Nanobody variants against a Saccharothrix YwqK family antitoxin

The nanobody covered a surface of strands and adjoining loops on its target, a YwqK family antitoxin from Saccharothrix. Aromatic and aliphatic side chains lay among charged ones across this patch. All structures and binding changes described here were computed, and none was confirmed by measurement.

Target sequence: MRIDQDDTYVDDTQRVLHEGELFTGELETRDANGDLLELANYYEGVEHGVQEQWYPGGREKVQGISKMGKAVGDWYQWHPNGRLAVHRMFDDNGWPLHVKRWYAEGDLIQDEKLS

Starting nanobody (VHH) sequence: EVQLVESGGGLVQPGGSLTLSCAASGFPFSGRILAWYRQAPGKKRELVAGVIDSPNILYMDSVKGRFTISRDNAKNSVYLQMNSLRAEDTAVYYCAALGLKMFEKNYWGQGTLVTVSS

Folding the sequences together gives this model.
């Protein structure tokens, strides 16, 4: 099931509901011009599966995978110019391994090893 | 404002025990990994113990069986029970709240000193 964010609400534990039920499916978020900004996969109200965001105009902004509300594997965020902005690494159980961040021109801001 | 405040550090003899406490505020506690790190003089910071959710608990090898991490959701707190302390456990201990998601920042406490000495 794929629905728009306007058809959902969030409970006090940050779970997504649709028509009174915990949501399972794909959740779209669009701007006022109708451009797709986010496509988020959910299982029983929590993020599960591929998660993607775009800048207006369609260039990719964020890409990663969640398991039961936890980020896993490699997560990427790009600057509007297409250069890598953030790389976060998580293990298969959601333990954070590493965070790297860059300025838009490519210089390193942060390199934080967590494991 | 996000705050992590550690307490419970101090001077203890080898074989002794301490309990470290960390209270967190200003963020959704259930949405974070809670962890203890330590840094001894001249060494890199290292993960001591962490908890995502039960039963996802991790300990570094040298502390297994001696240290226990626990979480009290009602008090928005995390604890580290340290038993059978050794001189090599001497370090500044840091509480950390680590993000589970791409946009969540990692937060660090100011640290509490544990000295194990005769």
């Amino acid at each position: 099931m794929r629905i728009d964010q306007d058809d959902t609400y969030v409970d006090d534990t940050q779970r997504v509901l649709h028509e009174g039920e915990l949501f399972t499916g794909e959740l779209e978020t669009r701007d006022a011009n109708g451009d797709l900004l986010e496509l988020a996969n959910y299982y029983e109200g929590v993020e599960h599966g591929v998660q993607e965001q775009w800048y207006p105009g369609g260039r990719e902004k964020v890409q990663g995978i969640s398991k039961m509300g936890k980020a896993v594997g490699d997560w990427y965020q790009w600057h509007p110019n297409g250069r890598l902005a953030v790389h976060r690494m998580f293990d298969d159980n959601g333990w954070p391994l590493h965070v790297k961040r860059w300025y838009a021109e490519g210089d390193l801001i942060q390199d934080e090893k967590l494991s | 404002e996000v705050q992590l405040v550690e307490s419970g550090g101090g001077l203890v003899q080898p074989g002794g025990s301490l309990t470290l406490s960390c209270a967190a505020s200003g963020f959704p506690f259930s949405g974070r990994i809670l962890a203890w790190y330590r840094q001894a003089p001249g060494k890199k910071r290292e993960l001591v113990a962490g908890v995502i959710d039960s039963p996802n608990i991790l300990y570094m090898d040298s502390v297994k069986g001696r240290f226990t991490i626990s979480r009290d959701n009602a008090k928005n707190s995390v604890y580290l029970q340290m038993n059978s302390l050794r001189a090599e456990d001497t370090a500044v201990y840091y509480c950390a709240a680590l993000g589970l998601k791409m946009f969540e920042k990692n937060y660090w406490g100011q640290g509490t000193l544990v000295t194990v000495s005769s």

Numbering is sequential along each chain and follows no antibody scheme. In the starting model, the binder's CDR1 and CDR2 loops met the target loop around Trp95, while CDR3 reached across the strands around target Arg88. Framework residues contacted the end of the target chain at Glu112 and Leu114. Each trial was built on the current lead, initially this starting design, and compared with it.

Trial 1. The predicted affinity with G99A roughly equalled that of the current lead. Binder Gly99, in CDR3, only grazed target Arg88 and Phe90, and alanine did the same. There appeared to be room for a methyl group, but it added no substantial contact, and glycine was kept.

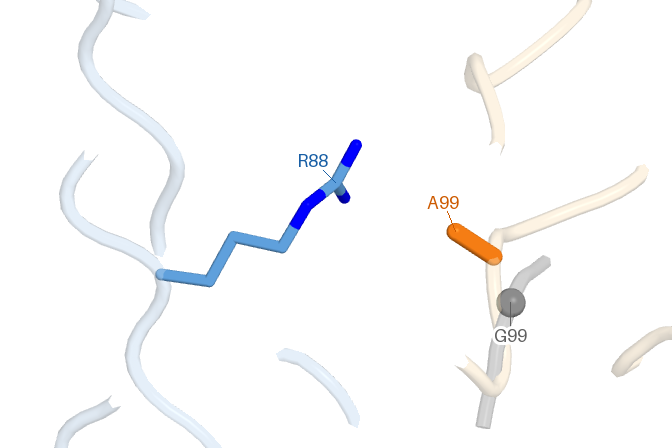
G99A near target Arg88, with the old side chain in gray, the new one in orange and the target in blue. Dashes in these pictures mark polar contacts in a single prediction; the text counts only contacts that most of the models share.

Trial 2. After L58M and M102I, the binder was predicted to bind more loosely. Leu58 in CDR2 had rested on target Trp95. Met102 in CDR3 had lain against target Trp75, Tyr76, Gln77, Val86 and Arg88, with a backbone hydrogen bond to Arg88. Both mutations kept hydrophobic character while changing shape, but the variant could not be placed reliably, and neither could be blamed separately.

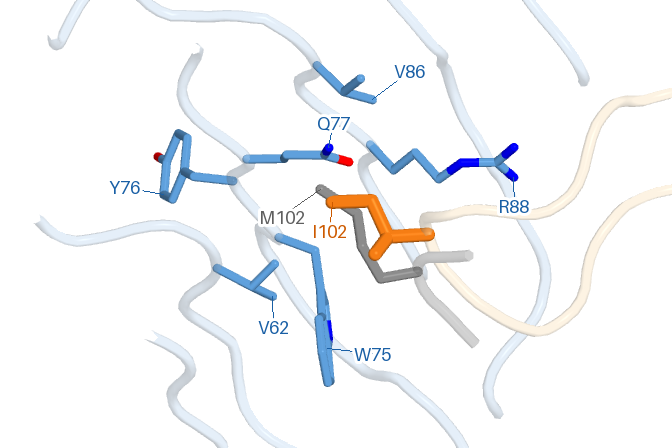
M102I among target Val62, Trp75, Tyr76, Gln77, Val86 and Arg88.

Trial 3. For K101G with M102Y, the predicted change in binding was a large decrease. Both CDR3 residues had hydrogen-bonded to target Arg88 through their backbones. Glycine may have loosened this segment just as it had to accommodate a bulky ring. That remained an inference, since no dependable bound arrangement emerged and the mutations came together.

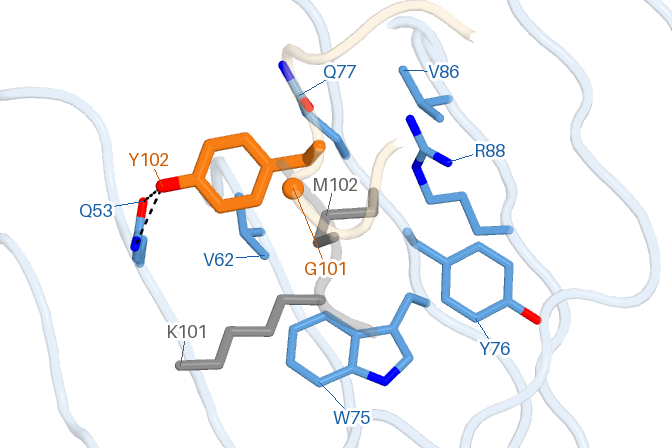
K101G and M102Y with target residues including Gln53, Trp75, Gln77 and Arg88.

Trial 4. The G99D mutation compromised predicted affinity for the target. It put a negative charge at a CDR3 position near target Arg88 and Phe90, but the model was too uncertain to show any salt bridge. Given that alanine was tolerated, the cost may have come from the larger size of aspartate or from shielding its charge from water.

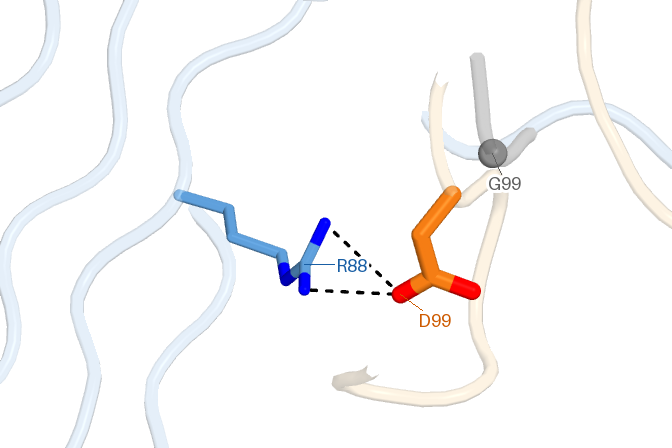
G99D beside target Arg88.

Trial 5. For N106R, the computation gave much weaker binding. Asn106 in CDR3 had hydrogen-bonded to target Arg88. Replacing a small neutral amide with a long, positive side chain plausibly brought crowding and repulsion next to that arginine, although the new contacts could not be established.

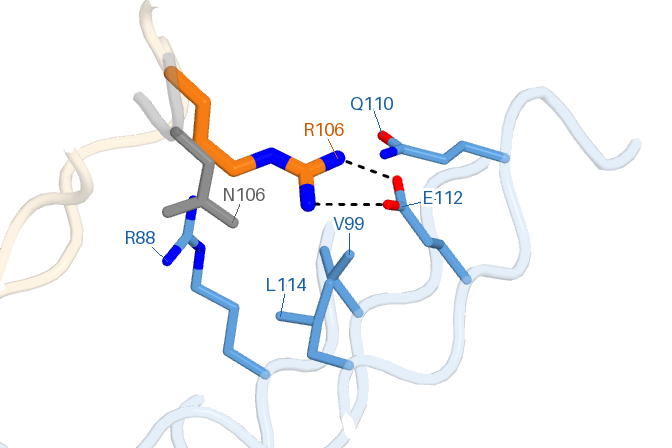
N106R with target Arg88, Val99, Gln110, Glu112 and Leu114.

Trial 6. Compared with the current lead, the binder carrying V51F showed a large loss of predicted affinity. Val51 in CDR2 had made only glancing contact with target Trp95, and the phenylalanine variant had no trustworthy placement. So slight an original contact did not explain a loss of this size.

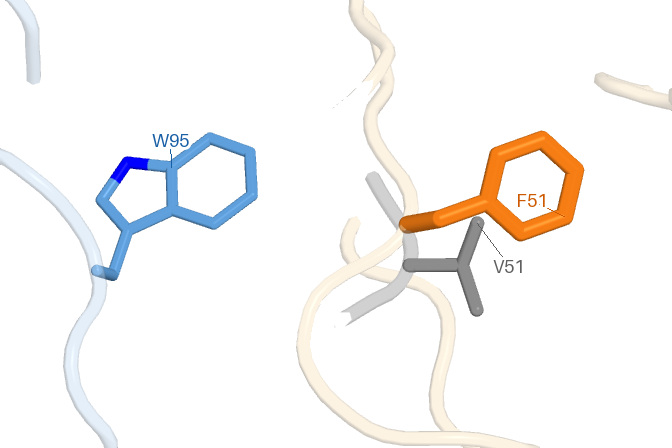
V51F near target Trp95.

Trial 7. The predicted affinity with F103H trailed that of the current lead. Phe103 in CDR3 had leaned on target Gln53 and Val62. The smaller, more polar histidine ring may have been a poorer partner for the valine, but its position was unresolved. The starting design remained the current lead.

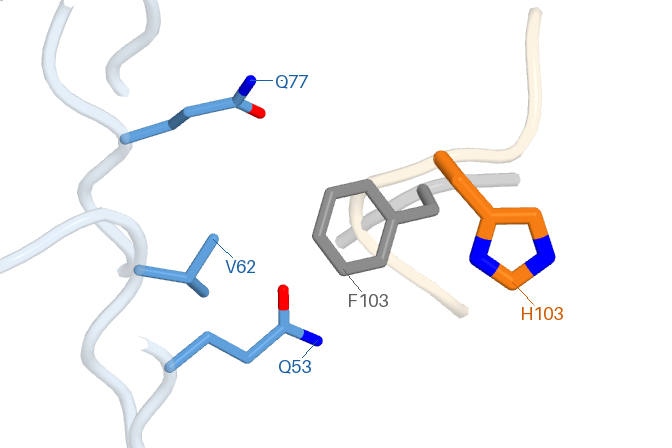
F103H with target Gln53, Val62 and Gln77.

Trial 8. After L58K, the binder was predicted to bind more tightly. The CDR2 lysine preserved the leucine's contact with target Trp95 and added a salt bridge to target Asp91. Lysine seemed suited to this spot because its hydrocarbon stem could lie against the ring while its charged tip reached the acid. L58K was carried forward.

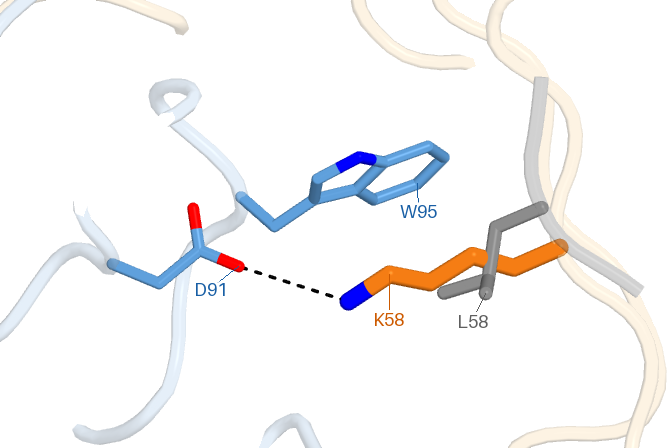
L58K beside target Asp91 and Trp95.

Trial 9. The computed change in binding for L100K was an increase. Like the leucine before it, this CDR3 lysine lay against target Lys70 and shared a backbone-to-backbone hydrogen bond with target Ala71. Elsewhere, the salt bridge from binder Lys58 to target Asp91 disappeared, so the contacts did not account for the gain. L100K joined L58K in the current lead.

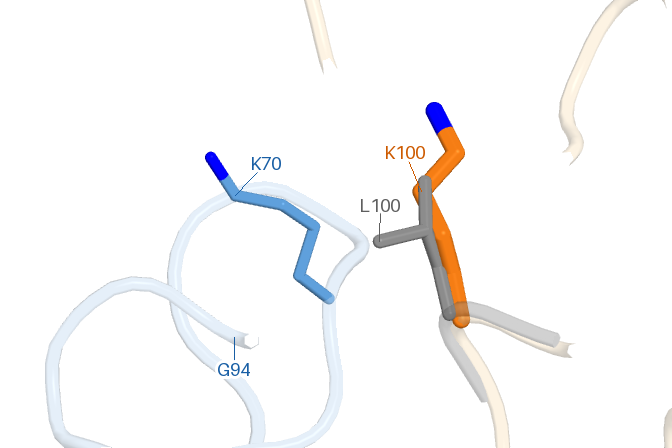
L100K with target Lys70 and Gly94.

Trial 10. The I52Y mutation boosted predicted affinity for the target. In the current lead, CDR2 Ile52 had rested on target Trp95, whereas tyrosine spanned Lys70, Gly94 and Trp95. Binder Gly99 also gained a backbone hydrogen bond to target Arg88, while binder Lys100 lost its bond to target Ala71. Broader coverage of the target loops by the aromatic ring was a plausible source of the gain. I52Y was retained.

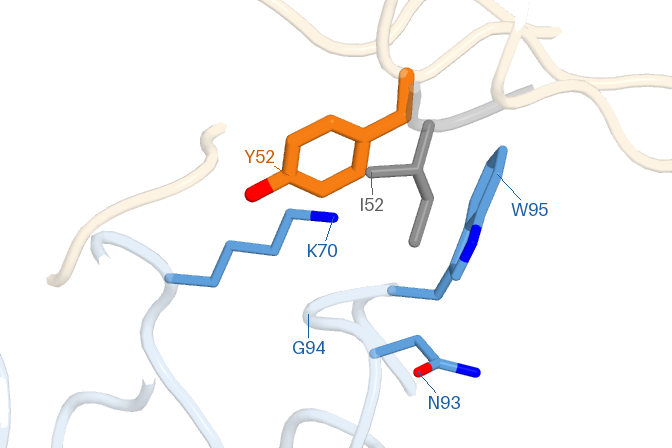
I52Y among target Lys70, Asn93, Gly94 and Trp95.

Trial 11. G99Y was computed to weaken binding greatly. In place of the glycine's backbone hydrogen bond to target Arg88, the tyrosine pressed against Arg88, Phe90, Pro96 and Leu114. At the same time, binder Asn106 lost its hydrogen bonds to target Arg88 and Glu112. The ring apparently gained its packing at the expense of more valuable polar contacts, consistent with a need for a small residue here.

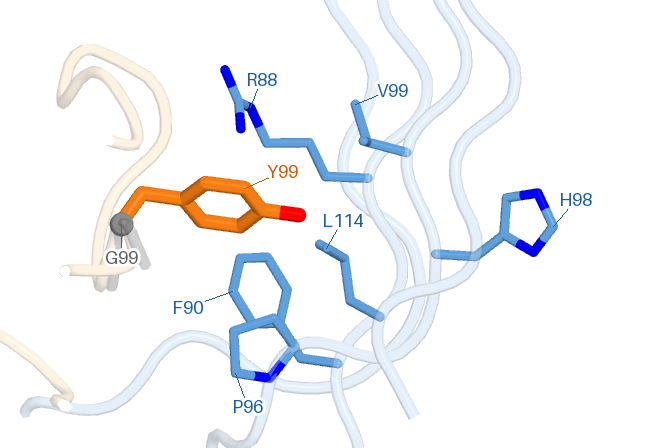
G99Y with target residues including Arg88, Phe90, Pro96 and Leu114.

Trial 12. Relative to the current lead, the binder carrying F103W showed essentially no change in predicted affinity. Phe103 had by now settled against target Val62 and Gln77, while tryptophan found no consistent partner. The bond from binder Gly99 to target Arg88 also lapsed. These contacts seemed dispensable in this setting, but the larger ring offered no advantage and was not kept.

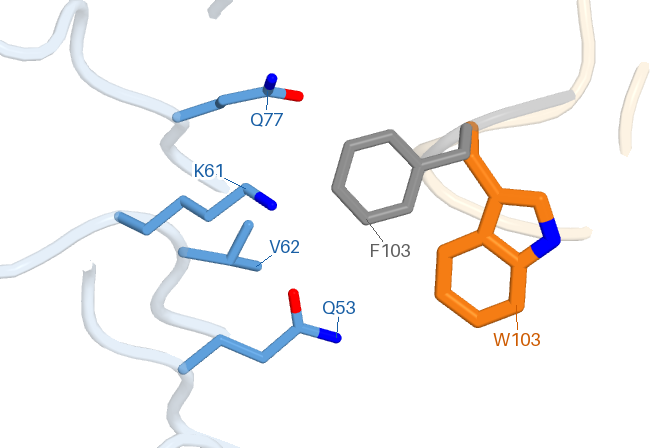
F103W with target Gln53, Lys61, Val62 and Gln77.

Trial 13. The predicted affinity with V51F, now made alongside Tyr52, Lys58 and Lys100, about matched that of the current lead. Valine and phenylalanine alike only brushed target Trp95. The contrast with trial 6 suggested that the effect depended on the surrounding binder sequence, though the contacts did not show how. Valine stayed.

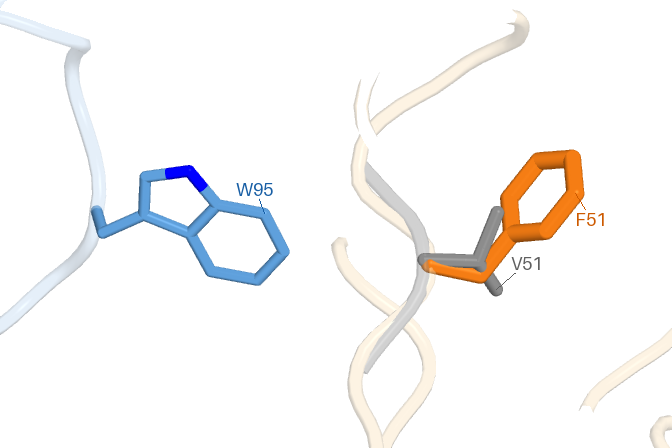
V51F and target Trp95.

Trial 14. After M102Y and F103Y, the binder was expected to bind much as before. Tyr102 lay against target Val62, Trp75 and Gln77, hydrogen-bonded to Gln53, and made backbone hydrogen bonds to Gln77 and Arg88. Tyr103 held no lasting contact, and binder Gly99, Lys101 and Asn106 lost their bonds to target Arg88. Gains and losses may have cancelled, and the pair was not adopted. Tolerance of Tyr102 here cast suspicion on K101G in trial 3, although the backgrounds differed.

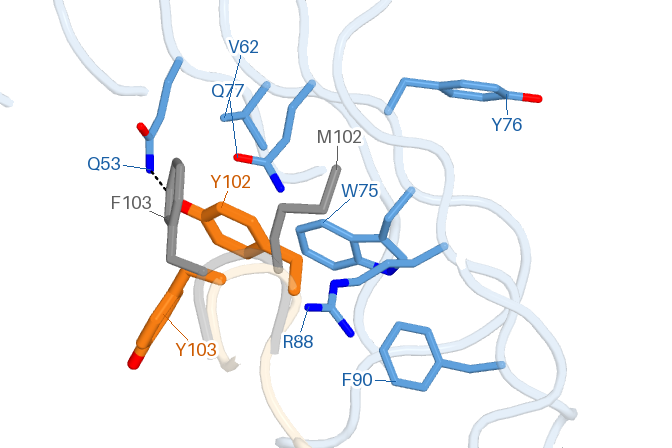
M102Y and F103Y with target residues including Gln53, Val62, Trp75, Gln77 and Arg88.

Trial 15. For K58L with K101N, the predicted change in binding was negligible. The restored leucine rested on target Trp95 as lysine had, and Asn101 kept the backbone hydrogen bond to target Arg88, which evidently did not require a lysine side chain. Framework Arg45 gained a hydrogen bond to the backbone of target Lys113, while binder Gly99 lost its bond to Arg88. Neither mutation was carried forward.

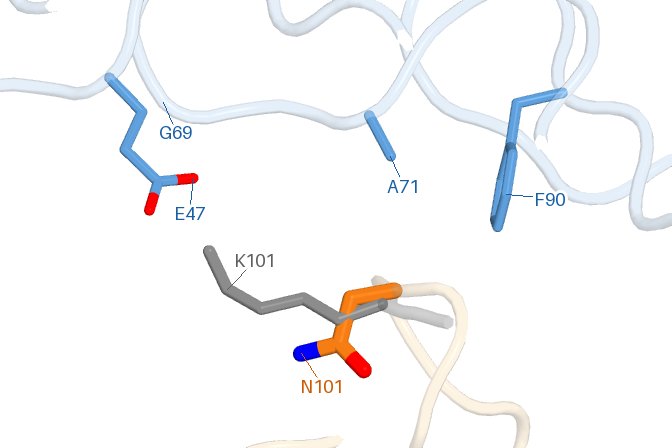
K101N with target Glu47, Gly69, Ala71 and Phe90.

Trial 16. Together, I33F and K100V severely compromised predicted affinity. In CDR1, Phe33 added target Gly94 to the isoleucine's contacts with Trp95 and Pro96. Binder Lys100 had only skimmed target Ala71 and Phe90, whereas valine met Lys70 and restored the backbone bond to Ala71. Binder Arg45 also bonded to the backbone of target Lys113. However, binder Tyr52 came away from Gly94 and Trp95, and Gly99 lost its bond to target Arg88. Phe33 may have competed with Tyr52 for the same loop, but neither mutation was tested alone.

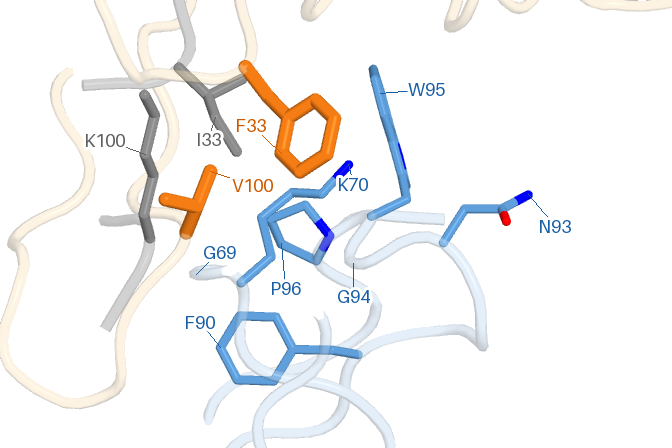
I33F and K100V with target residues including Lys70, Gly94, Trp95 and Pro96.

Trial 17. Computed binding for M102V was about unaltered. Valine kept most of the methionine's contacts, exchanging target Tyr76 for Val62 and retaining the backbone hydrogen bond to Arg88. Binder Gly99 and Lys101 lost their bonds to that arginine, and binder Phe103 left Val62. The patch thus seemed to accept a shorter, branched side chain, so branching alone was an unlikely explanation for trial 2. Methionine was kept.

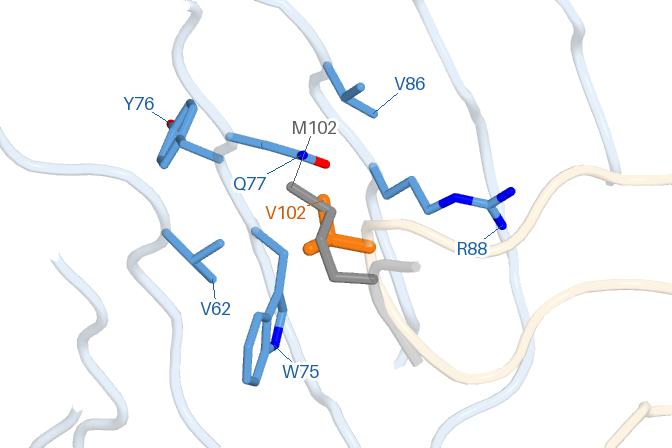
M102V among target Val62, Trp75, Tyr76, Gln77, Val86 and Arg88.

Trial 18. Compared with the current lead, the binder carrying F103Y and K105N showed a gain in predicted affinity. Where Phe103 had contacted target Val62 and Gln77, tyrosine lay against Gln53 and hydrogen-bonded to it, a pairing suited to a hydroxyl-bearing ring. Nearby in CDR3, Lys105 had lacked a stable partner, and asparagine only just reached target Arg101. The new hydrogen bond or the removal of positive charge near that arginine could have helped, but their effects were not separated. Both mutations were kept.

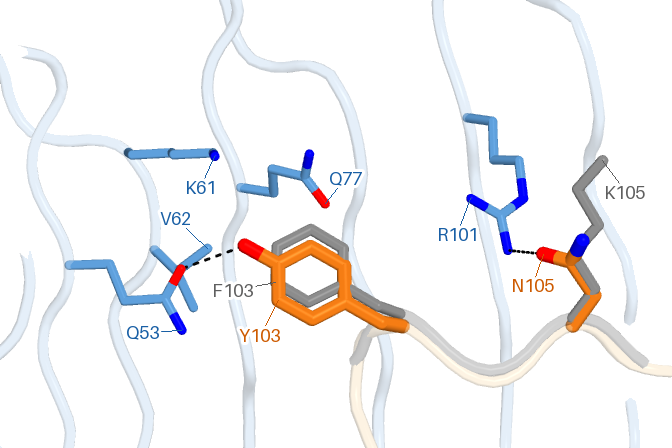
F103Y and K105N with target Gln53, Lys61, Val62, Gln77 and Arg101.

The best design overall came from trial 18 and carried I52Y, L58K, L100K, F103Y and K105N. Its predicted binding was far better than that of the start, and its interface was modelled with confidence, including the salt bridge from binder Lys58 to target Asp91.

Final sequence: EVQLVESGGGLVQPGGSLTLSCAASGFPFSGRILAWYRQAPGKKRELVAGVYDSPNIKYMDSVKGRFTISRDNAKNSVYLQMNSLRAEDTAVYYCAALGKKMYENNYWGQGTLVTVSS

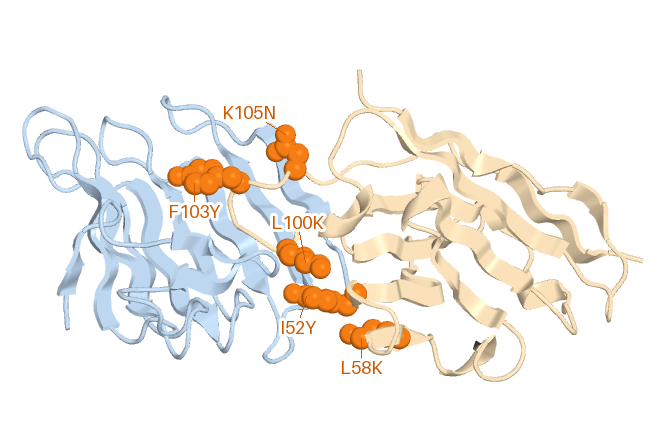
The whole final complex, with the target in pale blue, the binder in pale orange and side chains that differ from the start as orange spheres.

At the target loop around Trp95, the predictions favored tyrosine at binder position 52, with aliphatic Ile33 and Leu98 against target Pro96. Lysine at 58 could engage both Trp95 and Asp91, although its salt bridge came and went, and leucine did as well when paired with K101N. Lysine was also preferred to leucine at 100, for reasons the contacts left open.

On the strands, the favored designs held target Arg88 through the backbones of binder residues 101, 102 and 104 and through Asn106, with a small, uncharged residue at 99. Position 102 suited a side chain able to cover target Trp75 and Gln77: methionine, valine or, alongside F103Y, tyrosine. Binder Tyr103 facing target Gln53 was favored in combination with Asn105. Framework Tyr37, Arg45 and Trp108 held target Glu112 through Leu114 but were never varied.

The predictions argued against aspartate or tyrosine at binder position 99, arginine at 106 and histidine at 103, and against the pairs L58M with M102I, K101G with M102Y, and I33F with K100V. Phenylalanine at 51 was neutral at best. Above all, they disfavored added bulk that came at the expense of existing contacts around target Arg88 and Trp95.